Editing a minibinder against a bacterial ArsR family regulator

The target was a bacterial DNA-binding transcriptional regulator of the ArsR family. Its binding site was mostly helical, combining a stretch near the N terminus with a longer one near the C terminus, and it offered aromatic and leucine side chains interspersed with charged ones. All structures and binding outcomes described here were computed, not measured.

Target sequence: MVDDRHTNLDEVFHALADTTRRAMIARLASGEHTVGELARPFEMSLNAAVKHVKVLERAGLLRRRVQGRAHFCSLDARPLKEAAAFVRAYEGFWSDRLDALDSLLRQTSRPES

Starting binder, 65 residues: SDEEVEEVAAELVDSVIEQFGDLKLQASFLAFMVSGRSPRVIAAIRKQAEKRDPELAELFDEYLQ

Predicted structure:
């Protein structure tokens, strides 16, 4: 039976719930990369990078192409379009409230009140 | 103040619960929204999620890991 959660939005938001994975998506937007190349700027092990790649792949954000021993990763941005549509109506509301929480909870340079 | 933090965090969590009928989508979206924010922001959101549904808080933790 095919996956009846066509949008796959919970997996997309899971993939986006990590700053490193968001940076990897940004790099993939500018071209194809091997898993090793994706790992390099973050000084992570190849095994750690593979874990991130699997999360991106499960979300449908990353396509993998095998050529010989090389695994090339490319971006599939279609799930991002669906995720963006979901957040568009609330972008200002959510951003404003999260910024307010950050401000209220800052501990060192700001008094409460 | 602590009251203001609770009110803003509650408003955020309640709007996500109202907007999405799916617990996994609620949790994953909350995790996405707070990822990269300070630990105190994350804790404030988690506290409000747990008050409404402990399973929501558990999924939130999993998605944020």
């Amino acid at each position: 039976m095919v996956d009846d959660r066509h949008t796959n939005l919970d997996e997309v938001f899971h993939a986006l719930a990590d700053t490193t994975r968001r940076a990897m998506i940004a790099r993939l937007a500018s071209g194809e990369h091997t898993v090793g190349e994706l790992a390099r700027p973050f000084e992570m092990s190849l095994n750690a990078a593979v874990k991130h790649v699997k999360v991106l792949e499960r979300a449908g954000l990353l396509r993998r192409r095998v050529q010989g021993r090389a695994h090339f990763c490319s971006l599939d941005a279609r799930p991002l379009k669906e995720a963006a549509a979901f957040v568009r109506a609330y972008e200002g509301f959510w951003s404003d409230r999260l910024d307010a929480l950050d401000s209220l909870l800052r501990q060192t340079s700001r008094p409460e009140s | 103040s602590d009251e203001e933090v609770e009110e803003v965090a509650a408003e955020l969590v309640d709007s996500v619960i109202e907007q999405f009928g799916d617990l996994k989508l609620q949790a994953s979206f909350l995790a996405f929204m707070v990822s990269g924010r300070s630990p105190r922001v994350i804790a404030a959101i988690r506290k409000q999620a747990e008050k409404r549904d402990p399973e929501l808080a558990e999924l939130f933790d999993e998605y944020l890991q």

At the start, the binder's first helix ran along target Y90, F93, W94, R97, L101 and L104. Its second helix reached from target D10 and F13 across to V87, W94 and L98. The third met target L101, D102 and L105, and the fourth placed a tyrosine beside target D10 and H14. Each candidate was made from the best design up to that point, called the parent.

The first candidate carried E11D in helix 1. Binder E11 lay against target F93 and formed a salt bridge with target R97. The edit was predicted to be harmless, with no real gain, and the parent stayed. Aspartate kept the salt bridge but lost F93, which suggested that this ring contact mattered little.

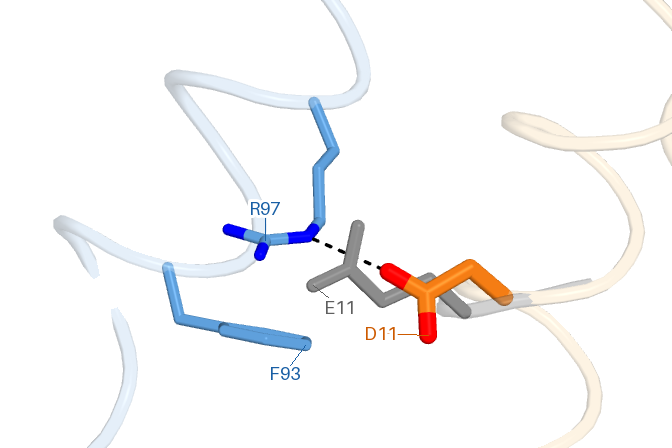
Binder edit E11D beside target F93 and R97, with the old side chain in gray, the new one in orange and target residues in blue. Dashes in these pictures mark polar contacts in a single prediction; the text goes by what most predictions agree on, which may be fewer bonds.

Next came S35F, in the loop after helix 2, where the serine touched target A17 and hydrogen-bonded to target R22. This candidate scored below the parent, and its placement on the target was uncertain. Phenylalanine cannot make the side-chain hydrogen bond, and its ring may have been too bulky for the spot.

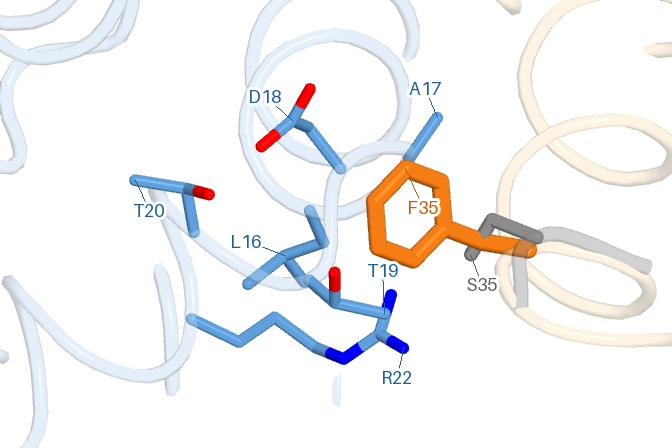
S35F laid onto the parent's pose, with target L16 through T20 and R22.

F29W and F60L were tried together. Binder F29, in helix 2, sat among target F13, V87 and W94, while binder F60, in helix 4, had no consistent contact with the target. The pair was predicted to be helpful and became the parent. W29 kept the old partners and added target F86 and Y90. Elsewhere, binder F20, L30 and F32 gained contacts with target Y90, W94 and V87 respectively, and binder Q19 lost its hydrogen bond to Y90. The larger ring plausibly filled this aromatic patch more fully, though its effect could not be separated from that of F60L.

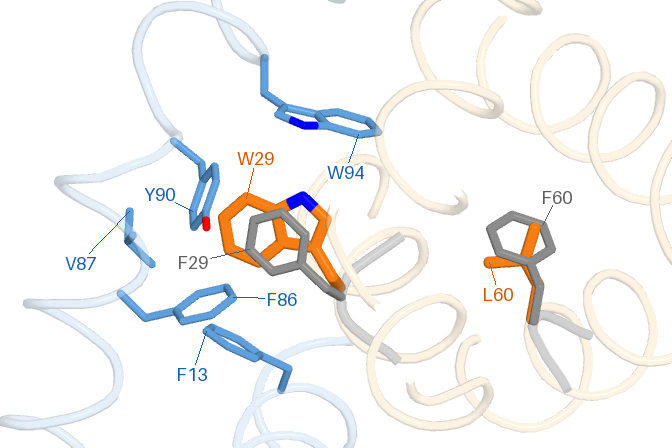
The F29W and F60L candidate, with target F13, F86, V87, Y90 and W94.

The following candidate combined W29F with F32I. Binder W29 occupied the aromatic patch, and F32, a helical turn away, touched target F13, L16 and V87. The result was a far poorer predicted binder, with no reliable bound arrangement. Shrinking two neighbors that shared target F13 and V87 may have hollowed out the interface, but neither edit could be blamed alone.

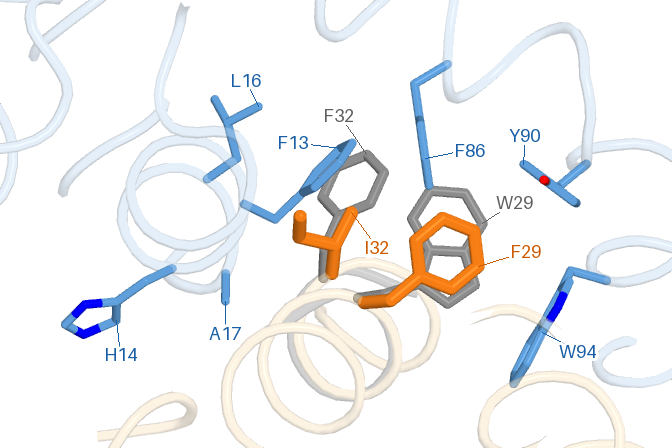
W29F and F32I overlaid on the parent's pose, with target residues including F13, L16, F86, Y90 and W94.

R40V changed a helix 3 arginine that contacted target L105 and S109 and hydrogen-bonded to the backbone of L105. It was predicted to be harmful. Valine still touched L105 but lost the hydrogen bond and S109, and binder S35 lost its contact with target A17. The end of this target helix probably suited a long side chain able to donate a hydrogen bond.

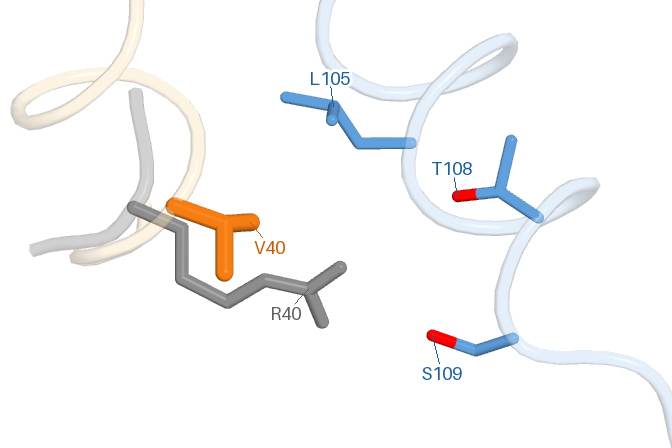
R40V with target L105, T108 and S109.

Another candidate paired F32G with S35D. Binder F32 rested on target F13, L16 and V87, and binder S35 engaged target A17 and R22. It scored far below the parent and could not be placed with confidence. Glycine removes the whole ring and tends to weaken helices, a likely cost. Aspartate might in principle pair with target R22, but its own effect remained unknown.

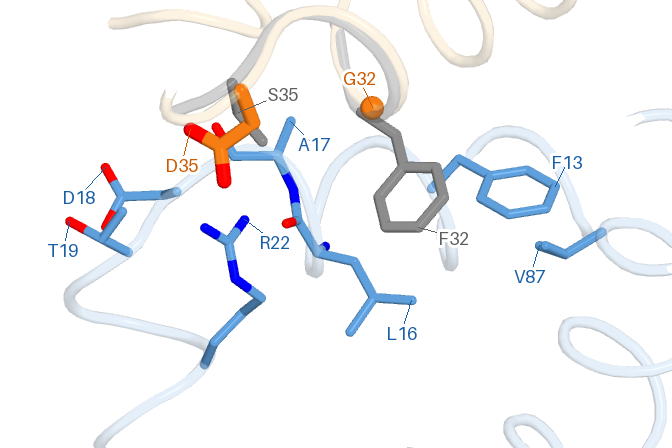
F32G and S35D on the parent's pose, near target F13, L16, A17, D18, R22 and V87.

V8L and K24N came next. Binder V8, in helix 1, lay against target R97 and L101, and binder K24, in helix 2, against target D10. Together they were predicted to be very damaging, and the binding geometry was left unclear. Leucine may have crowded a close fit between helices, or asparagine may have given up a useful positive charge near D10, or both.

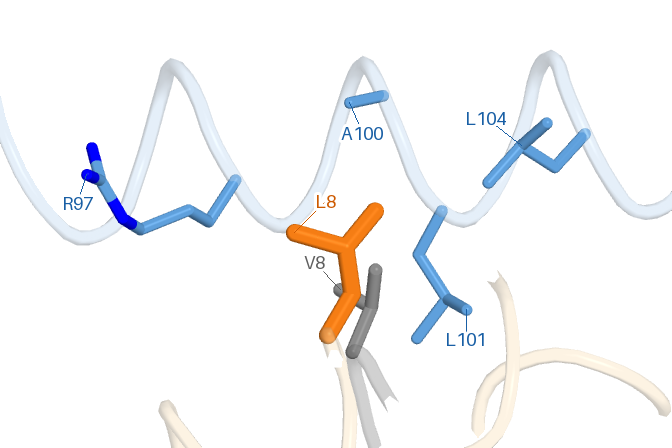
V8L with target R97, A100, L101 and L104.

S28K was then combined with R40F. Binder S28 hydrogen-bonded to the backbone of target D10 and nestled against D10, F13 and H14, while binder R40 bonded to the backbone of target L105. This was a poorer predicted binder, without a dependable pose. Both edits replaced side chains that bonded to the target backbone, and lysine may also have needed more room than the serine's niche offered.

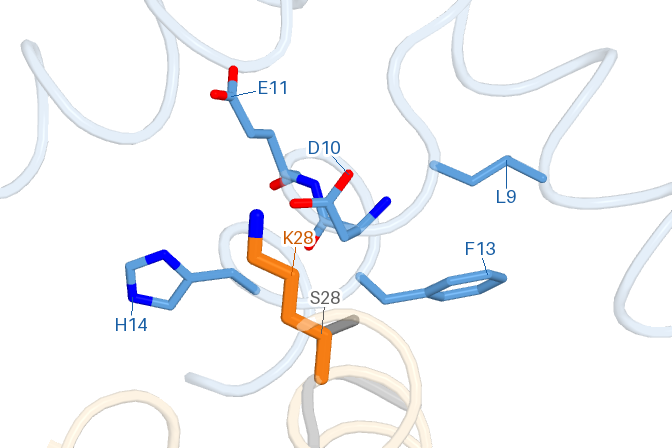
S28K superimposed on the parent's pose, with target L9, D10, E11, F13 and H14.

W29F appeared again, now with F32E. In the parent, both binder rings touched target F13 and V87 within a broad nonpolar surface. The candidate scored far below the parent, and no trustworthy pose emerged. Burying a carboxylate there would probably be costly. However, both this candidate and the F32I one contained W29F, so the smaller ring at position 29 could have contributed to both results.

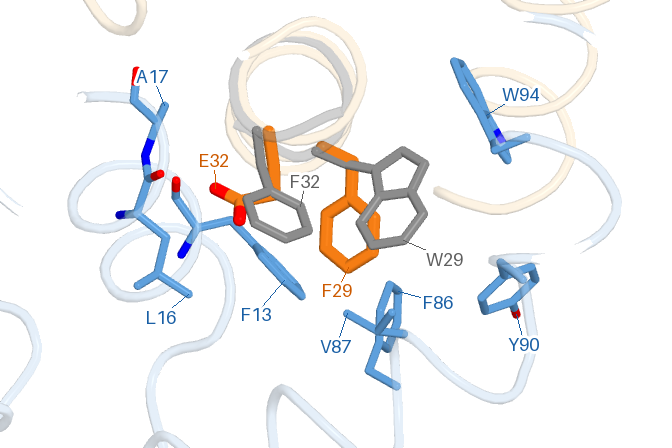
W29F and F32E laid onto the parent's pose, among target F13, L16, F86, V87, Y90 and W94.

The next pair was M33E and Y63F. Binder M33, in helix 2, leaned on target W94 and L98, and binder Y63, in helix 4, touched only target H14 in this parent. The combination was predicted to be very harmful, and its contacts could not be read reliably. A charge against tryptophan and leucine was one plausible cause, and loss of the tyrosine hydroxyl was another.

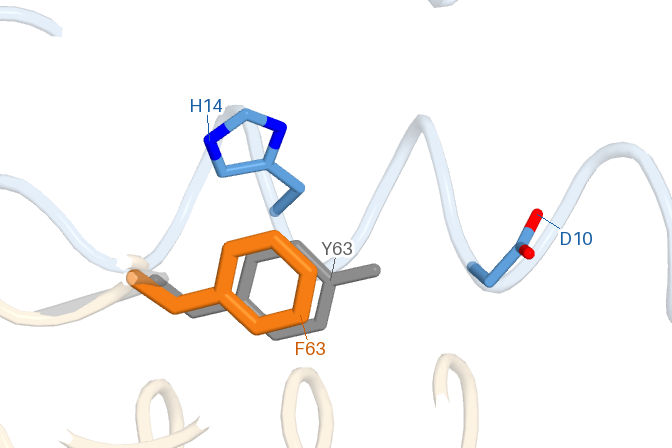
Y63F with target D10 and H14.

S1G altered the binder's first residue, which only grazed target L104 and T108. It scored about level with the parent and was not carried forward. Glycine still brushed T108, and binder S28 lost its contact with target H14. The tip of the chain seemed to contribute little.

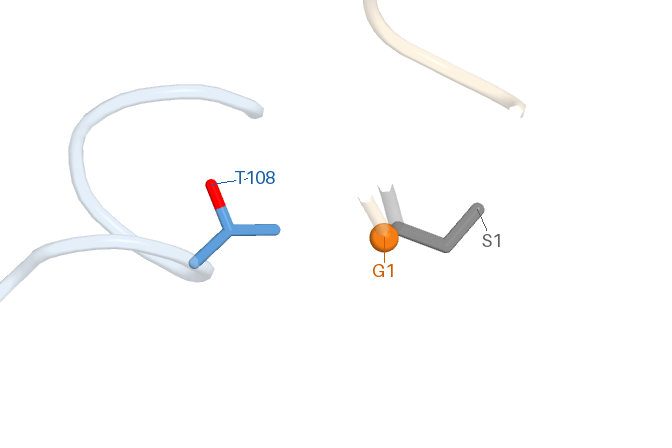
S1G beside target T108.

L12F changed a helix 1 leucine surrounded by target F93, W94, R97 and L98. This single edit gave a far poorer predicted binder, with no well-defined position on the target. Both side chains are hydrophobic, so shape was the likelier problem: a broad, rigid ring may not have fitted where leucine did.

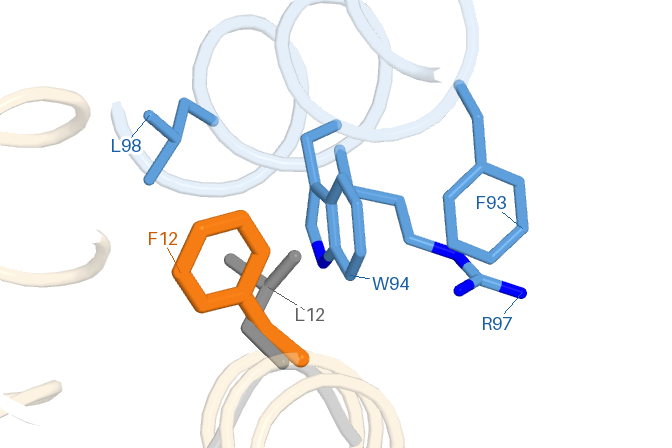
L12F among target F93, W94, R97 and L98.

Y63H replaced the binder tyrosine that rested against target H14. It was predicted to be very damaging, and the complex could not be modelled with confidence. A smaller, more polar ring may have packed less well against H14 or within the binder, although that modest contact did not readily explain so large a drop.

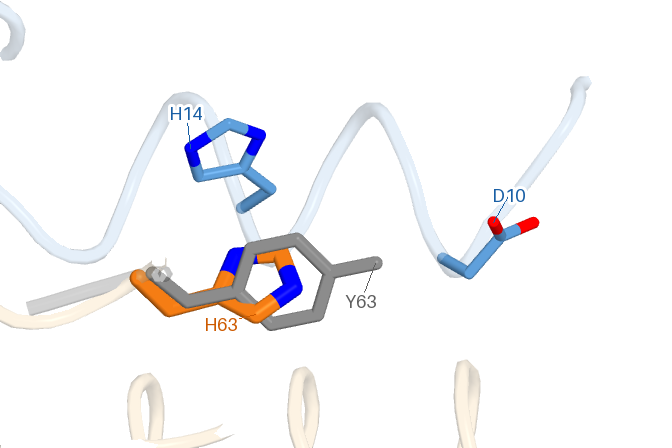
Y63H overlaid on the parent's pose, with target D10 and H14.

L12I put an isomer in place of the binder leucine that touched target F93, W94, R97 and L98. It scored below the parent. Isoleucine kept W94, R97 and L98 but lost F93. Binder E11, W29 and L30 also lost contacts with target F93, Y90 and W94 respectively, while binder S15 gained W94 and binder R40 gained a hydrogen bond to target S109. Branching closer to the backbone probably shifted the packing around the target's aromatic rings.

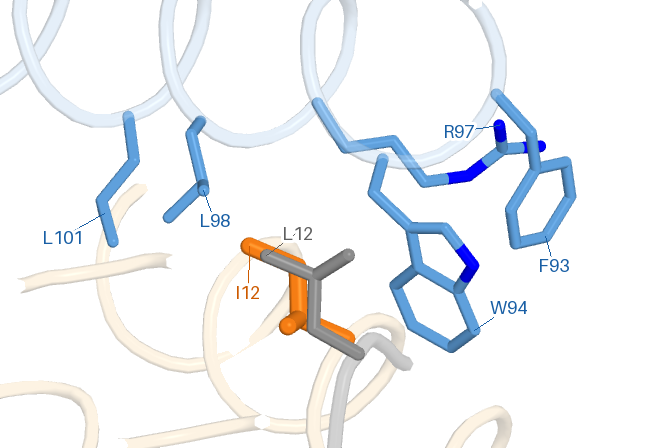
L12I with target F93, W94, R97, L98 and L101.

In helix 3, I45T changed an isoleucine that contacted target L101. The candidate scored far below the parent and had no convincing pose. Binder V5, V8, A9 and V41 also gathered around L101, so a smaller, polar threonine may have disturbed a hydrophobic cluster serving both the interface and the binder's fold.

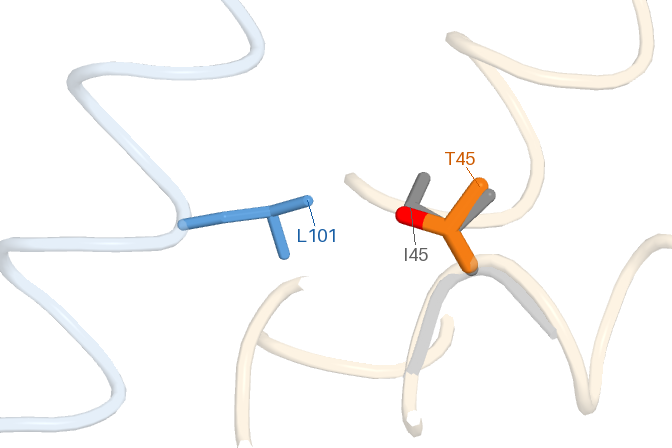
I45T beside target L101.

L30I changed a helix 2 leucine that lay against target W94. It was predicted to be advantageous, and it joined F29W and F60L in the parent. Isoleucine touched the same tryptophan, so the contacts alone did not explain the gain. A snugger fit against that ring or within the binder was possible.

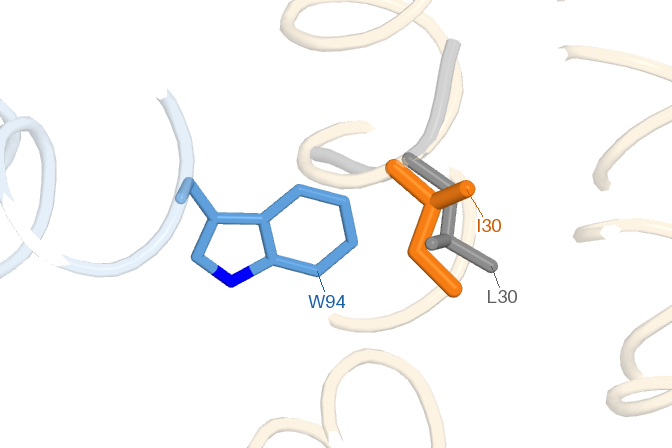
L30I beside target W94.

L12F was tried again on this new parent, where binder L12 still sat among target F93, W94, R97 and L98. It was predicted to be very harmful, once more without a reliable pose. The same result with either leucine or isoleucine at binder position 30 strengthened the inference that the space did not suit a phenyl ring.

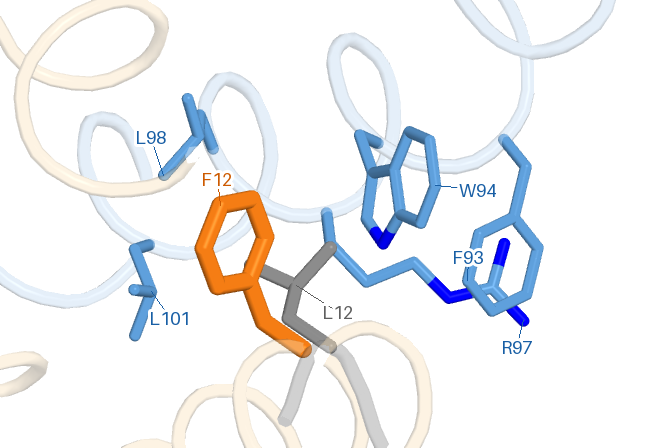
L12F with target F93, W94, R97, L98 and L101.

A49L enlarged a helix 3 alanine that made no lasting contact with the target. This candidate was a far better predicted binder and became the parent. Leucine made no lasting target contact either, so the interface offered no explanation. It may have filled space between the binder's own helices and steadied the binding surface.

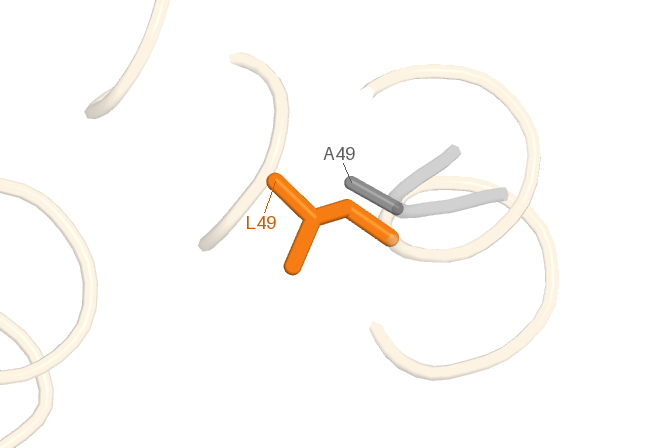
A49L in the binder, with no target residue near enough to be drawn.

R37N changed the loop before helix 3, where the arginine lay across target L98 and formed a salt bridge with target D99. The edit was predicted to be damaging, and the parent was kept. Asparagine only skimmed L98, the salt bridge disappeared, and binder L12 also lost L98. Both the reach and the charge of arginine were probably useful here.

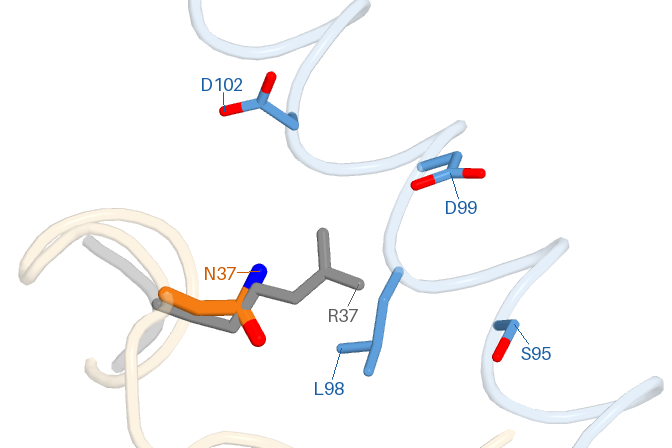
R37N with target S95, L98, D99 and D102.

The best design overall therefore carried F29W, L30I, A49L and F60L. It scored far above the starting binder, and its interface was predicted with confidence.

Final sequence: SDEEVEEVAAELVDSVIEQFGDLKLQASWIAFMVSGRSPRVIAAIRKQLEKRDPELAELLDEYLQ

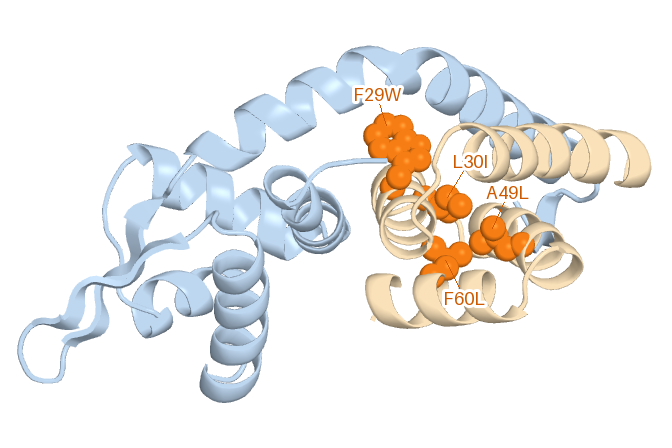
The whole final complex, with the target in pale blue, the binder in pale orange and side chains that differ from the start as orange spheres.

For this target, the predictions favored a closely fitted hydrophobic center. In the best design, binder W29 spanned target F13, F86, V87, Y90, E91 and W94, with binder F32 covering target F13, L16 and V87, and binder I30 and M33 flanking target W94. Candidates that shrank or charged positions 29, 32 or 33 fared much worse, though always as paired edits. Single edits gave firmer evidence elsewhere: binder position 12 favored leucine over isoleucine and especially phenylalanine, position 45 favored isoleucine over threonine against target L101, and position 63 favored tyrosine over histidine beside target H14.

Around that center, the predictions favored polar side chains with the reach to meet specific partners: binder S35 for target R22, binder R37 for target D99 and binder R40 for the backbone of target L105. Either acidic residue served at binder position 11 opposite target R97, and paired edits gave weaker support for keeping binder V8, K24 and S28. Away from the interface, leucine was strongly favored over alanine at binder position 49, while L60 was supported only together with W29. The changes to avoid, by these predictions, were bulky rings at binder positions 12 and 35, small or polar residues in the hydrophobic center, and shorter, uncharged replacements for the two interface arginines.